Interviewer: What surface of the target does this nanobody cover?

Designer: The target is a DUF4325 domain-containing protein from Burkholderiales, and the site spans loops and a neighbouring helical face, mixing aromatic, polar and acidic side chains. Nothing here is measured: structures and outcomes alike are computed predictions.

Interviewer: The target sequence is: MDEHVIVDFNKIQGPVYTGRARGEALRAQYQLDLMDDKSAQVDVIIPENTYTVSSSFFLGLFGPSVVKAGSVELFKQRFHFRAPEFMSSIIDDHAAKALQGRTLLSH

The starting nanobody is: DVQLVESGGGLVQPGGSLRLSCAASGFTFNIVNLGWFRQAPGKEREFIGAIRIKEGRTFYAVSEKGRFTISRDNSKNTLYLQMNSLRPEDTAVYYCAAAARDRDRRYLDFYWGQGTLVTVSS

Co-folded model of the target and the binder:
Amino acid sequence: MDEHVIVDFNKIQGPVYTGRARGEALRAQYQLDLMDDKSAQVDVIIPENTYTVSSSFFLGLFGPSVVKAGSVELFKQRFHFRAPEFMSSIIDDHAAKALQGRTLLSH
Amino acid sequence: DVQLVESGGGLVQPGGSLRLSCAASGFTFNIVNLGWFRQAPGKEREFIGAIRIKEGRTFYAVSEKGRFTISRDNSKNTLYLQMNSLRPEDTAVYYCAAAARDRDRRYLDFYWGQGTLVTVSS
């Protein structure tokens, strides 16, 4: 069955991935709300030459999926990140931010 | 937090060269990537290239054609941009930027310098 989605950052204009609205638009494009309802497996490819993935972009794209999962650990059971070494702890931190309530970074 | 100060901008003739510097201070041990961006009049800010601090590895925008070289002073948090064979379309404000973890070490954010103007004109 088609319970597998690939979110490939090579197909997204980078290597700087910022902007909440941009993340939200990509979430809609990948239909991640629907994929969450189906419990689909999601592979996320972040290229080696990535400068950054900002918290706002991450929250726009993946934030609702983290909230639905209820923990970073459960989120990562469905969302499999293939990312540069520096991103591994950053991904965990961004996901944790989604669970710590409505922090709209104003500073 | 991290503070970034660019210097070295100015007026240069087409075909000329210019070396920009970016001095980083403050909580610099949290910097992951240190890089250069530019913004030409009427255009969006554009990535040029960066160095990943832990690995010492440079990487550049896909559109970069080898005229610009990024380097770093290993003894200091100073980043350089060597620009060669400059053209009028390189006229822009050049920004240093750091991708760094914040003071609470919970997430990665951007820190921008004030920019330095480079004008390429005869």
């Amino acid at each position: 069955m088609d319970e597998h989605v690939i979110v490939d950052f090579n197909k997204i204009q980078g290597p700087v991935y910022t902007g909440r609205a941009r993340g939200e638009a990509l979430r809609a494009q990948y239909q991640l709300d629907l994929m969450d309802d189906k419990s689909a497996q999601v592979d996320v490819i972040i290229p080696e030459n990535t400068y950054t993935v900002s918290s706002s972009f991450f929250l726009g794209l993946f934030g609702p999926s983290v909230v639905k999962a209820g923990s970073v650990e459960l989120f990562k059971q469905r969302f499999h990140f293939r990312a540069p070494e520096f991103m591994s702890s950053i991904i965990d931190d961004h996901a944790a931010k989604a669970l710590q309530g409505r922090t709209l970074l104003s500073h | 937090d991290v503070q970034l100060v660019e210097s070295g901008g100015g007026l240069v003739q087409p075909g000329g060269s210019l070396r920009l510097s970016c001095a980083a201070s403050g909580f610099t041990f949290n910097i992951v990537n240190l890089g250069w961006f530019r913004q030409a009049p009427g255009k969006e800010r554009e990535f040029i290239g960066a160095i990943r601090i832990k690995e010492g590895r440079t990487f550049y925008a896909v559109s970069e054609k080898g005229r610009f070289t990024i380097s770093r002073d290993n003894s200091k948090n100073t980043l350089y941009l060597q620009m060669n064979s400059l053209r009028p379309e390189d006229t822009a404000v050049y920004y240093c930027a750091a991708a760094a973890r914040d003071r609470d070490r919970r997430y990665l954010d951007f820190y921008w310098g004030q920019g330095t103007l480079v004008t390429v004109s005869s």

Numbering runs sequentially along each chain, with no antibody scheme, and the best design so far is the parent sequence. The first trial is L108I, in CDR3. Is it predicted to bind more strongly?

Designer: The starting design has no reliable placement, so Leu108 has no assignable contacts. And no, the variant is predicted to bind more weakly. It cannot be placed either, which leaves the difference unexplained.

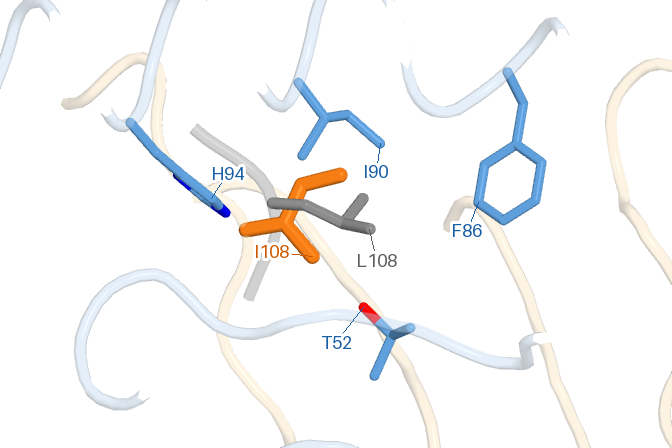
L108I, with the old side chain in gray, the new one in orange, and target Thr52, Phe86, Ile90 and His94 in blue. Here and below, any dashes link polar atoms that lie close in one sampled model; the text goes by what most predictions agree on, which may be fewer bonds.

Interviewer: How does F110E, also in CDR3, compare with the parent sequence?

Designer: Phe110 likewise has no defined partners. The variant is predicted to bind far more tightly and becomes the parent sequence. The nanobody now settles into a pose, with Glu110 against target Thr52. A polar side chain probably suits that hydroxyl-bearing loop better than a phenyl ring.

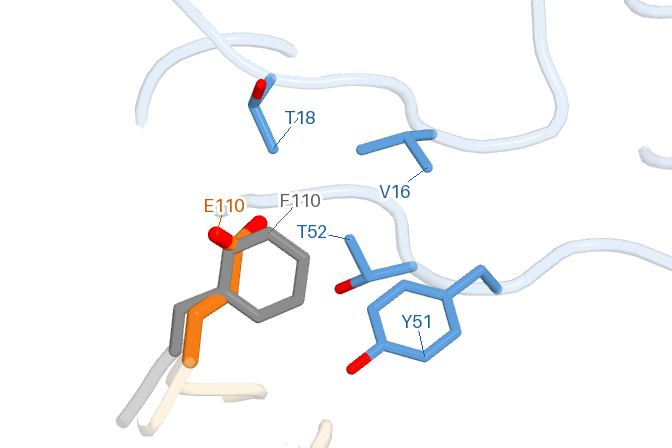
F110E beside target Val16, Thr18, Tyr51 and Thr52.

Interviewer: Arg106 in CDR3 rests against target Asp93. Might R106W bind more poorly?

Designer: Yes, poorer binding is expected, so Arg106 stays. Tryptophan lies against target Lys97 and Gln100 instead, and other contacts disappear, including the salt bridge from binder Arg52 to target Glu48. A positive charge may be the better neighbour for the aspartate.

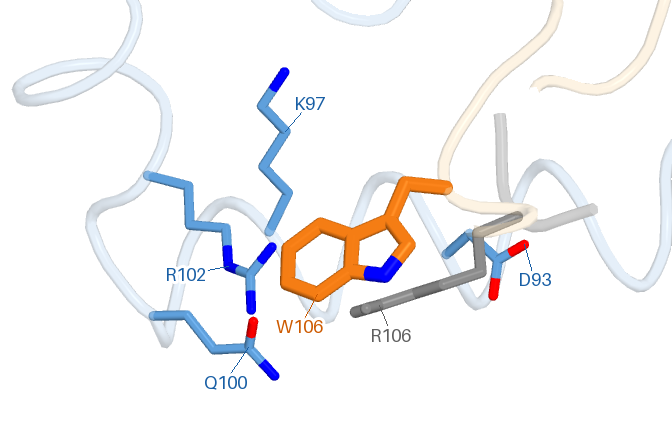
R106W with target Asp93, Lys97, Gln100 and Arg102.

Interviewer: Asn33 in CDR1 hydrogen-bonds to the backbone of target Thr50 and Tyr51 and leans on that tyrosine. Is N33F an improvement or a regression?

Designer: A large predicted regression, with no dependable pose left. Phenylalanine's side chain cannot make those hydrogen bonds, and its ring probably crowds the loop.

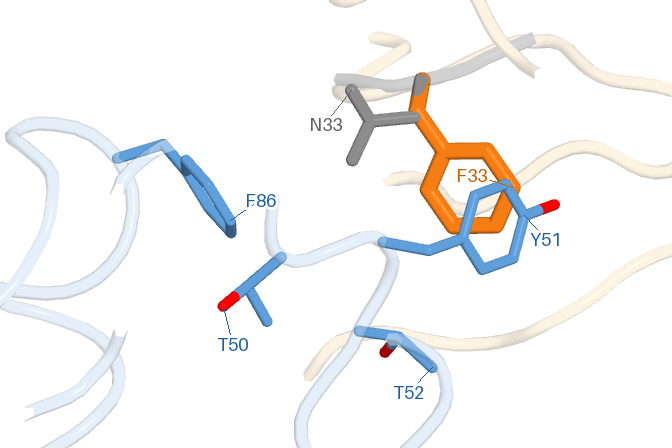
N33F laid onto the earlier pose, near target Thr50, Tyr51, Thr52 and Phe86.

Interviewer: Arg57 in CDR2 forms a salt bridge with target Glu48 and hydrogen-bonds to its backbone and to Asn49. Arg101 in CDR3 bonds to target Ser89, touches Ile90 and pairs with Asp93. Is R57K/R101W predicted to bind more strongly?

Designer: No, it is predicted to be weaker. Lys57 finds no lasting partner, while Trp101 lies on target Ile90 and Asp93 with no charge to offer. CDR3 gains contacts with target Ser55, but binder Arg52 and Lys54 lose their salt bridges. Reduced charge pairing may be responsible, though neither substitution can be blamed alone.

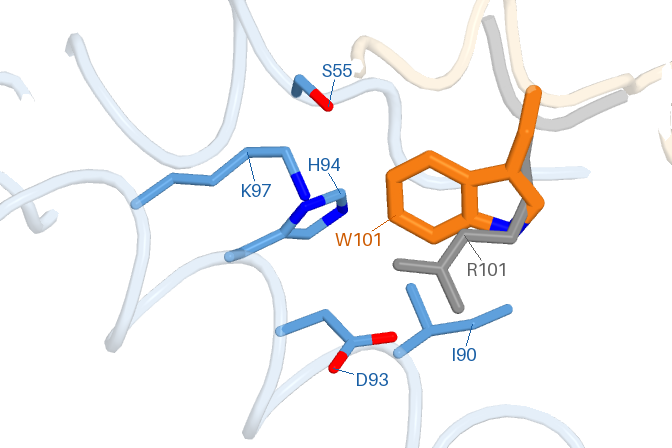
R101W with target Ser55, Ile90 and Asp93, the old binder laid onto the new pose.

Interviewer: K54Y/R57N changes that same Arg57 along with CDR2's Lys54, which pairs with target Glu85. How does it compare?

Designer: It is modelled as binding far more weakly than the parent sequence. Neither new residue keeps hold of the target, and binder Arg52 loses its bridge to Glu48, although binder Arg106 gains one to Asp93. Removing two positive charges together may loosen CDR2 from this acidic patch.

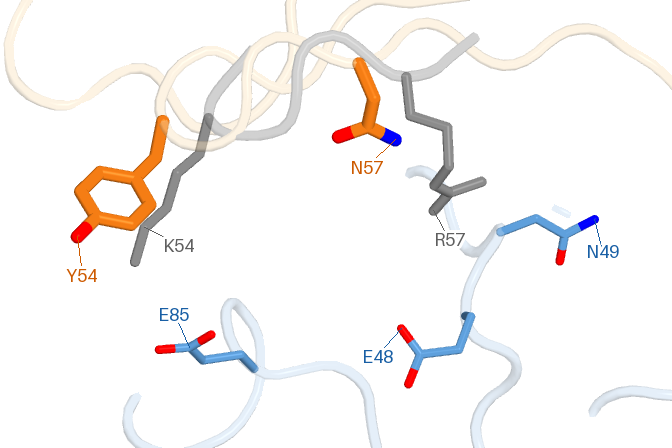
K54Y/R57N with target Glu48, Asn49 and Glu85.

Interviewer: Binder Leu108 now sits against target Thr52, Phe86 and Ile90. Might L108V bind more poorly?

Designer: Yes, that is the prediction. Valine reaches only Ile90, and the binder also loses contacts from Phe47 to target Val16 and from Lys54 to target Glu85. The cost may come from that wider shift as much as from the shorter side chain.

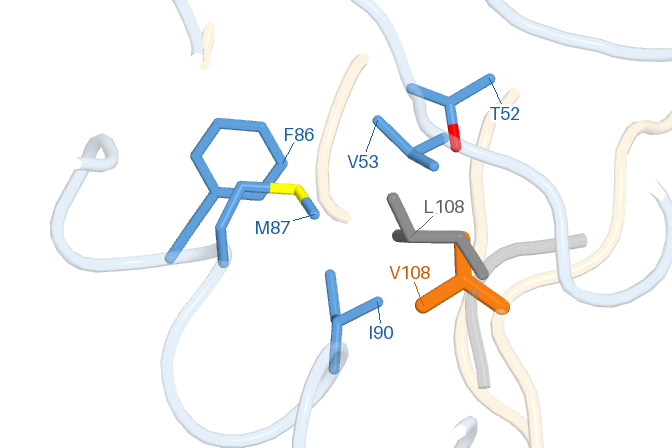
L108V among target Thr52, Phe86, Met87 and Ile90.

Interviewer: In CDR3, Ala99 touches target Tyr51 and bonds to it through its own backbone. Tyr107 lies along target Asp93, His94 and Lys97 and bonds to Gln100. Is A99V/Y107Q an improvement or a regression?

Designer: A predicted improvement, and both substitutions join the parent sequence. Val99 rests on Tyr51 without the hydrogen bond, and Gln107 touches only Asp93. Binder Arg101 and Leu108 also lose some packing, so the contacts do not explain the gain, and neither substitution earns separate credit.

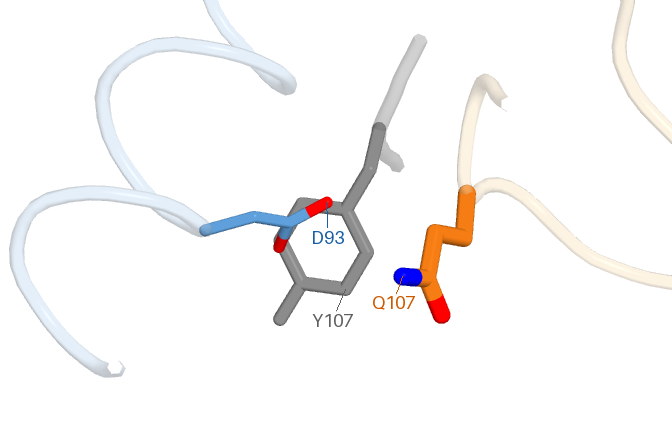
Y107Q beside target Asp93, the old binder laid onto the new pose.

Interviewer: N33I/R52M changes Asn33, still bonded to the target loop, and CDR2's Arg52. That arginine pairs with target Glu48, bonds to the backbone of Glu48 and Thr50, and touches Phe86. Is stronger binding predicted?

Designer: No, much weaker binding is predicted, and the nanobody cannot be placed reliably. Both replacements are hydrophobic, so the likely problem is lost hydrogen bonding to the loop, though their shares cannot be separated.

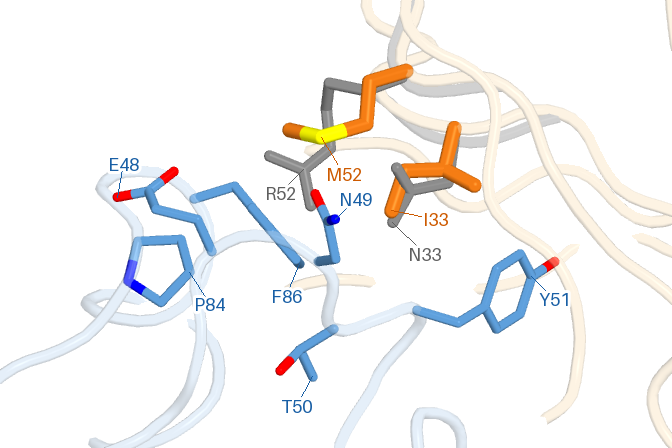
N33I/R52M laid onto the earlier pose, near target Glu48, Thr50, Tyr51 and Phe86.

Interviewer: In CDR3, the backbone of Ala98 bonds to target Tyr51, while Arg101 now only grazes target Ser89. How does A98F/R101N compare?

Designer: Its computed binding is far weaker than the parent sequence's, with no settled pose. A ring at position 98 might disturb the backbone's approach to Tyr51, but this pair cannot establish that.

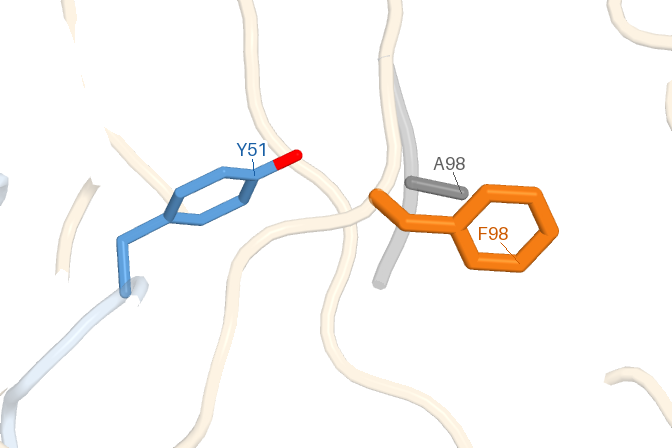
A98F laid onto the earlier pose, beside target Tyr51.

Interviewer: Binder Leu108 still touches target Phe86 and Ile90. Might L108G bind more poorly?

Designer: No, similar binding is expected, and the parent sequence is kept. Glycine makes no persistent contact, so leucine's packing looks dispensable in this background. The contacts do not say why valine fares worse in the earlier one.

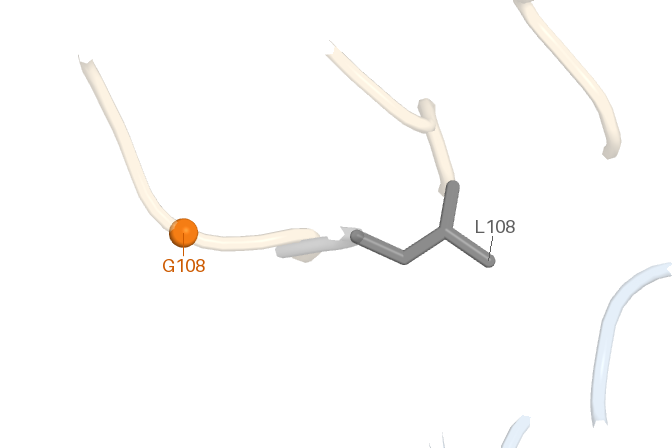
L108G, with the old binder laid onto the new pose.

Interviewer: R57L/L108T replaces that leucine along with Arg57, which now just hydrogen-bonds to target Asn49. Improvement or regression?

Designer: An improvement in the prediction, so both are carried forward. Leu57 brushes target Glu48, and Thr108 rests on Ile90. Binder Arg101 regains its salt bridge to Asp93 and Glu110 gains a hydrogen bond to target Thr52, although binder Glu55 comes close to the like-charged Glu85. The benefit may lie in those new CDR3 bonds, and it belongs to the pair.

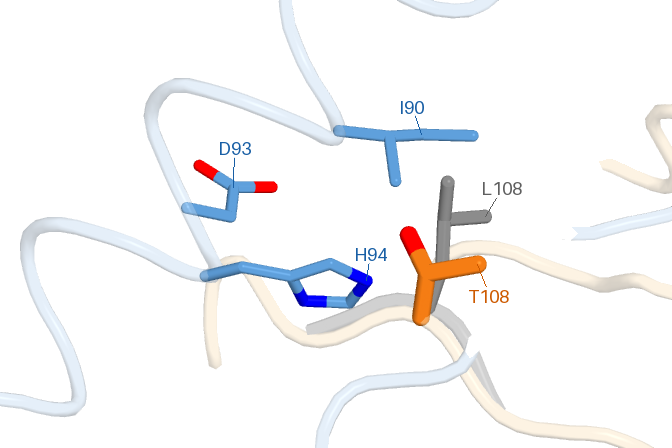
L108T with target Ile90, Asp93 and His94, the old binder laid onto the new pose.

Interviewer: Binder Asn33 touches target Tyr51 and bonds to its backbone, and CDR2's Phe59 covers target Asn49, Thr50 and Tyr51. Is N33R/F59I predicted to bind more strongly?

Designer: No, it is modelled as weaker. Arg33 bonds to the Thr50 backbone and touches Tyr51 and Phe86, but Ile59 reaches only Asn49. Binder Arg52 and Glu110 lose hydrogen bonds to target Thr50 and Thr52, respectively. Either arginine's bulk or the missing ring could be unsettling the fit.

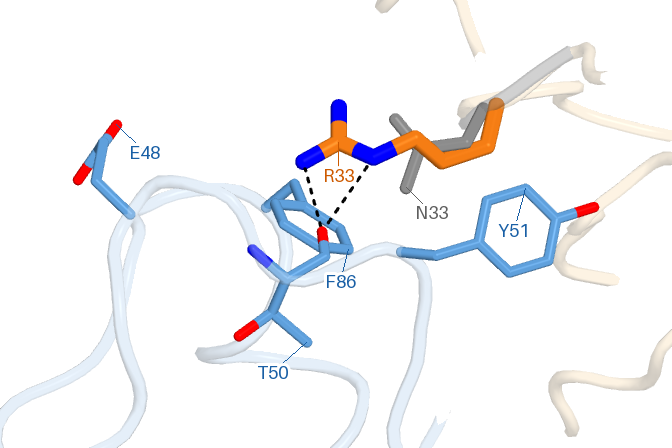
N33R with target Glu48, Thr50, Tyr51 and Phe86.

Interviewer: E55Y/F59K changes the same Phe59 and CDR2's Glu55, the acid near target Glu85. How does it compare?

Designer: It is predicted to bind more weakly than the parent sequence. Tyr55 touches and hydrogen-bonds to Glu85, and binder Thr108 gains a bond to Asp93. Yet Lys59 reaches only Asn49, and the same Arg52 and Glu110 bonds vanish. That repeated pattern suggests the ring at 59 matters, although neither trial isolates it.

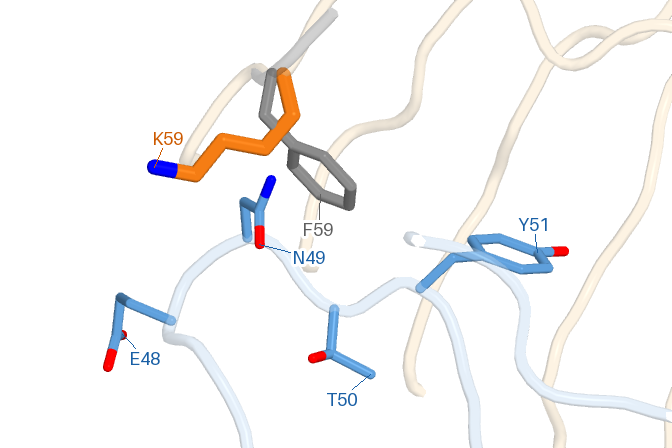
F59K with target Glu48, Asn49, Thr50 and Tyr51.

Interviewer: Binder Lys54 has its salt bridge to target Glu85. Might K54V bind more poorly?

Designer: No, binding is expected to be similar, and Lys54 stays. Valine has no stable partner, while binder Arg106 gains packing against Asp93. The bridge probably contributes little, as is common when water competes for both charges.

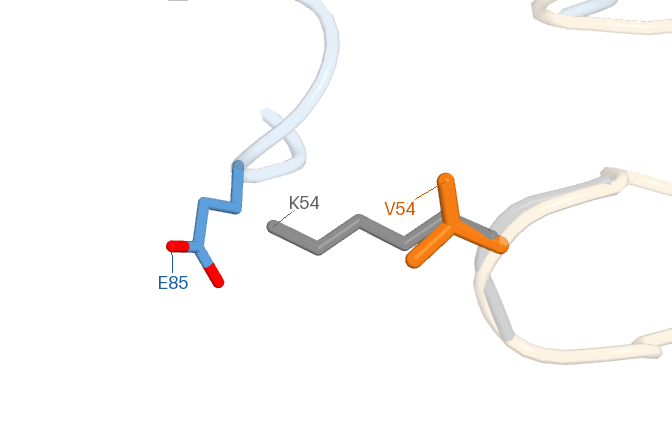
K54V beside target Glu85.

Interviewer: Binder Ala98 keeps its backbone bond to target Tyr51. Is A98I an improvement or a regression?

Designer: A large computed regression, leaving no trustworthy pose. This time the substitution stands alone. Together with the phenylalanine variant, it suggests there is little room for a bigger side chain here.

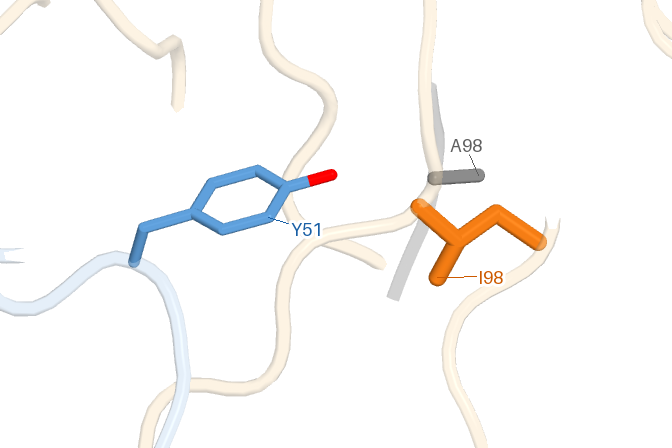
A98I laid onto the earlier pose, beside target Tyr51.

Interviewer: Binder Arg101 pairs with target Asp93. Is R101L predicted to bind more strongly?

Designer: No, the prediction is weaker binding. Leucine only skims target Phe86, Ser89 and Ile90. Binder Phe59 gains contact with target Pro15, but binder Val99 and Glu110 both let go of Thr52. The salt bridge may help hold CDR3 in position.

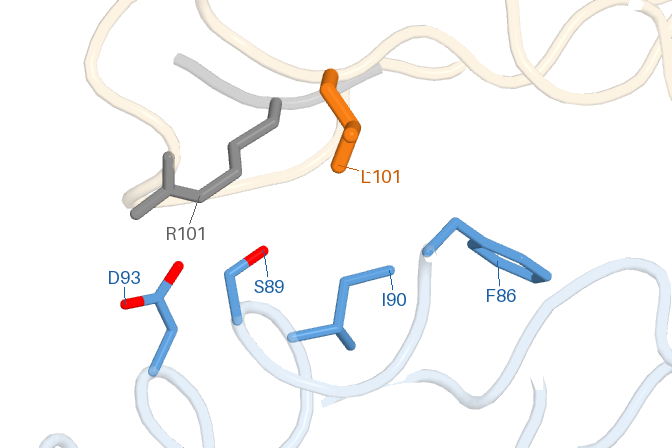
R101L with target Phe86, Ser89, Ile90 and Asp93.

Interviewer: Which design comes out best overall?

Designer: The one carrying R57L/A99V/Y107Q/L108T/F110E. It is predicted to bind far better than the start, with a confidently modelled interface.

Its sequence is: DVQLVESGGGLVQPGGSLRLSCAASGFTFNIVNLGWFRQAPGKEREFIGAIRIKEGLTFYAVSEKGRFTISRDNSKNTLYLQMNSLRPEDTAVYYCAAVARDRDRRQTDEYWGQGTLVTVSS

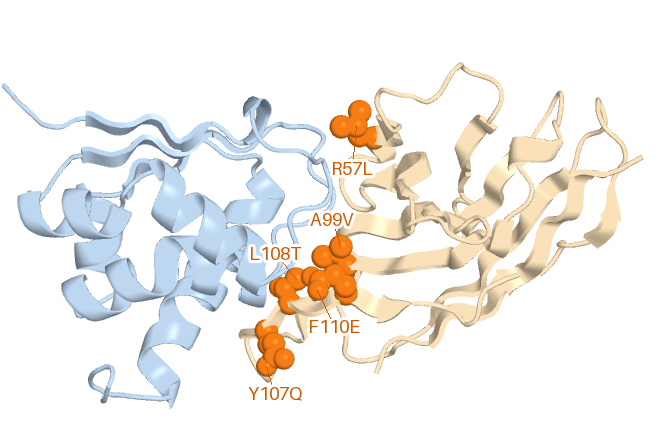
The whole final complex, with the target in pale blue, the binder in pale orange and side chains that differ from the start as orange spheres.

Interviewer: So what does this target want from a binder?

Designer: The predictions favor enclosing target Tyr51. The nanobody surrounds it with framework Phe37 and Phe47, plus Ala50, Phe59 and Val99, and bonds to it through the backbone of Ala97 and Ala98. They also favor polar partners along that loop: binder Asn33 and Arg52 for its backbone, Arg52 for target Glu48, and Glu110 for target Thr52, the clearest gain from a single substitution.

On the helical face, they favor arginines at binder positions 101 and 106, opposite target Asp93. Binder positions 54 and 108 look more tolerant, though results there vary with the replacement and its background.

They disfavor bulk at binder position 98, phenylalanine at 33 or 110, and hydrophobic replacements for those two arginines. With less certainty, since the evidence comes from paired substitutions, they also argue against giving up Arg52 or the ring of Phe59.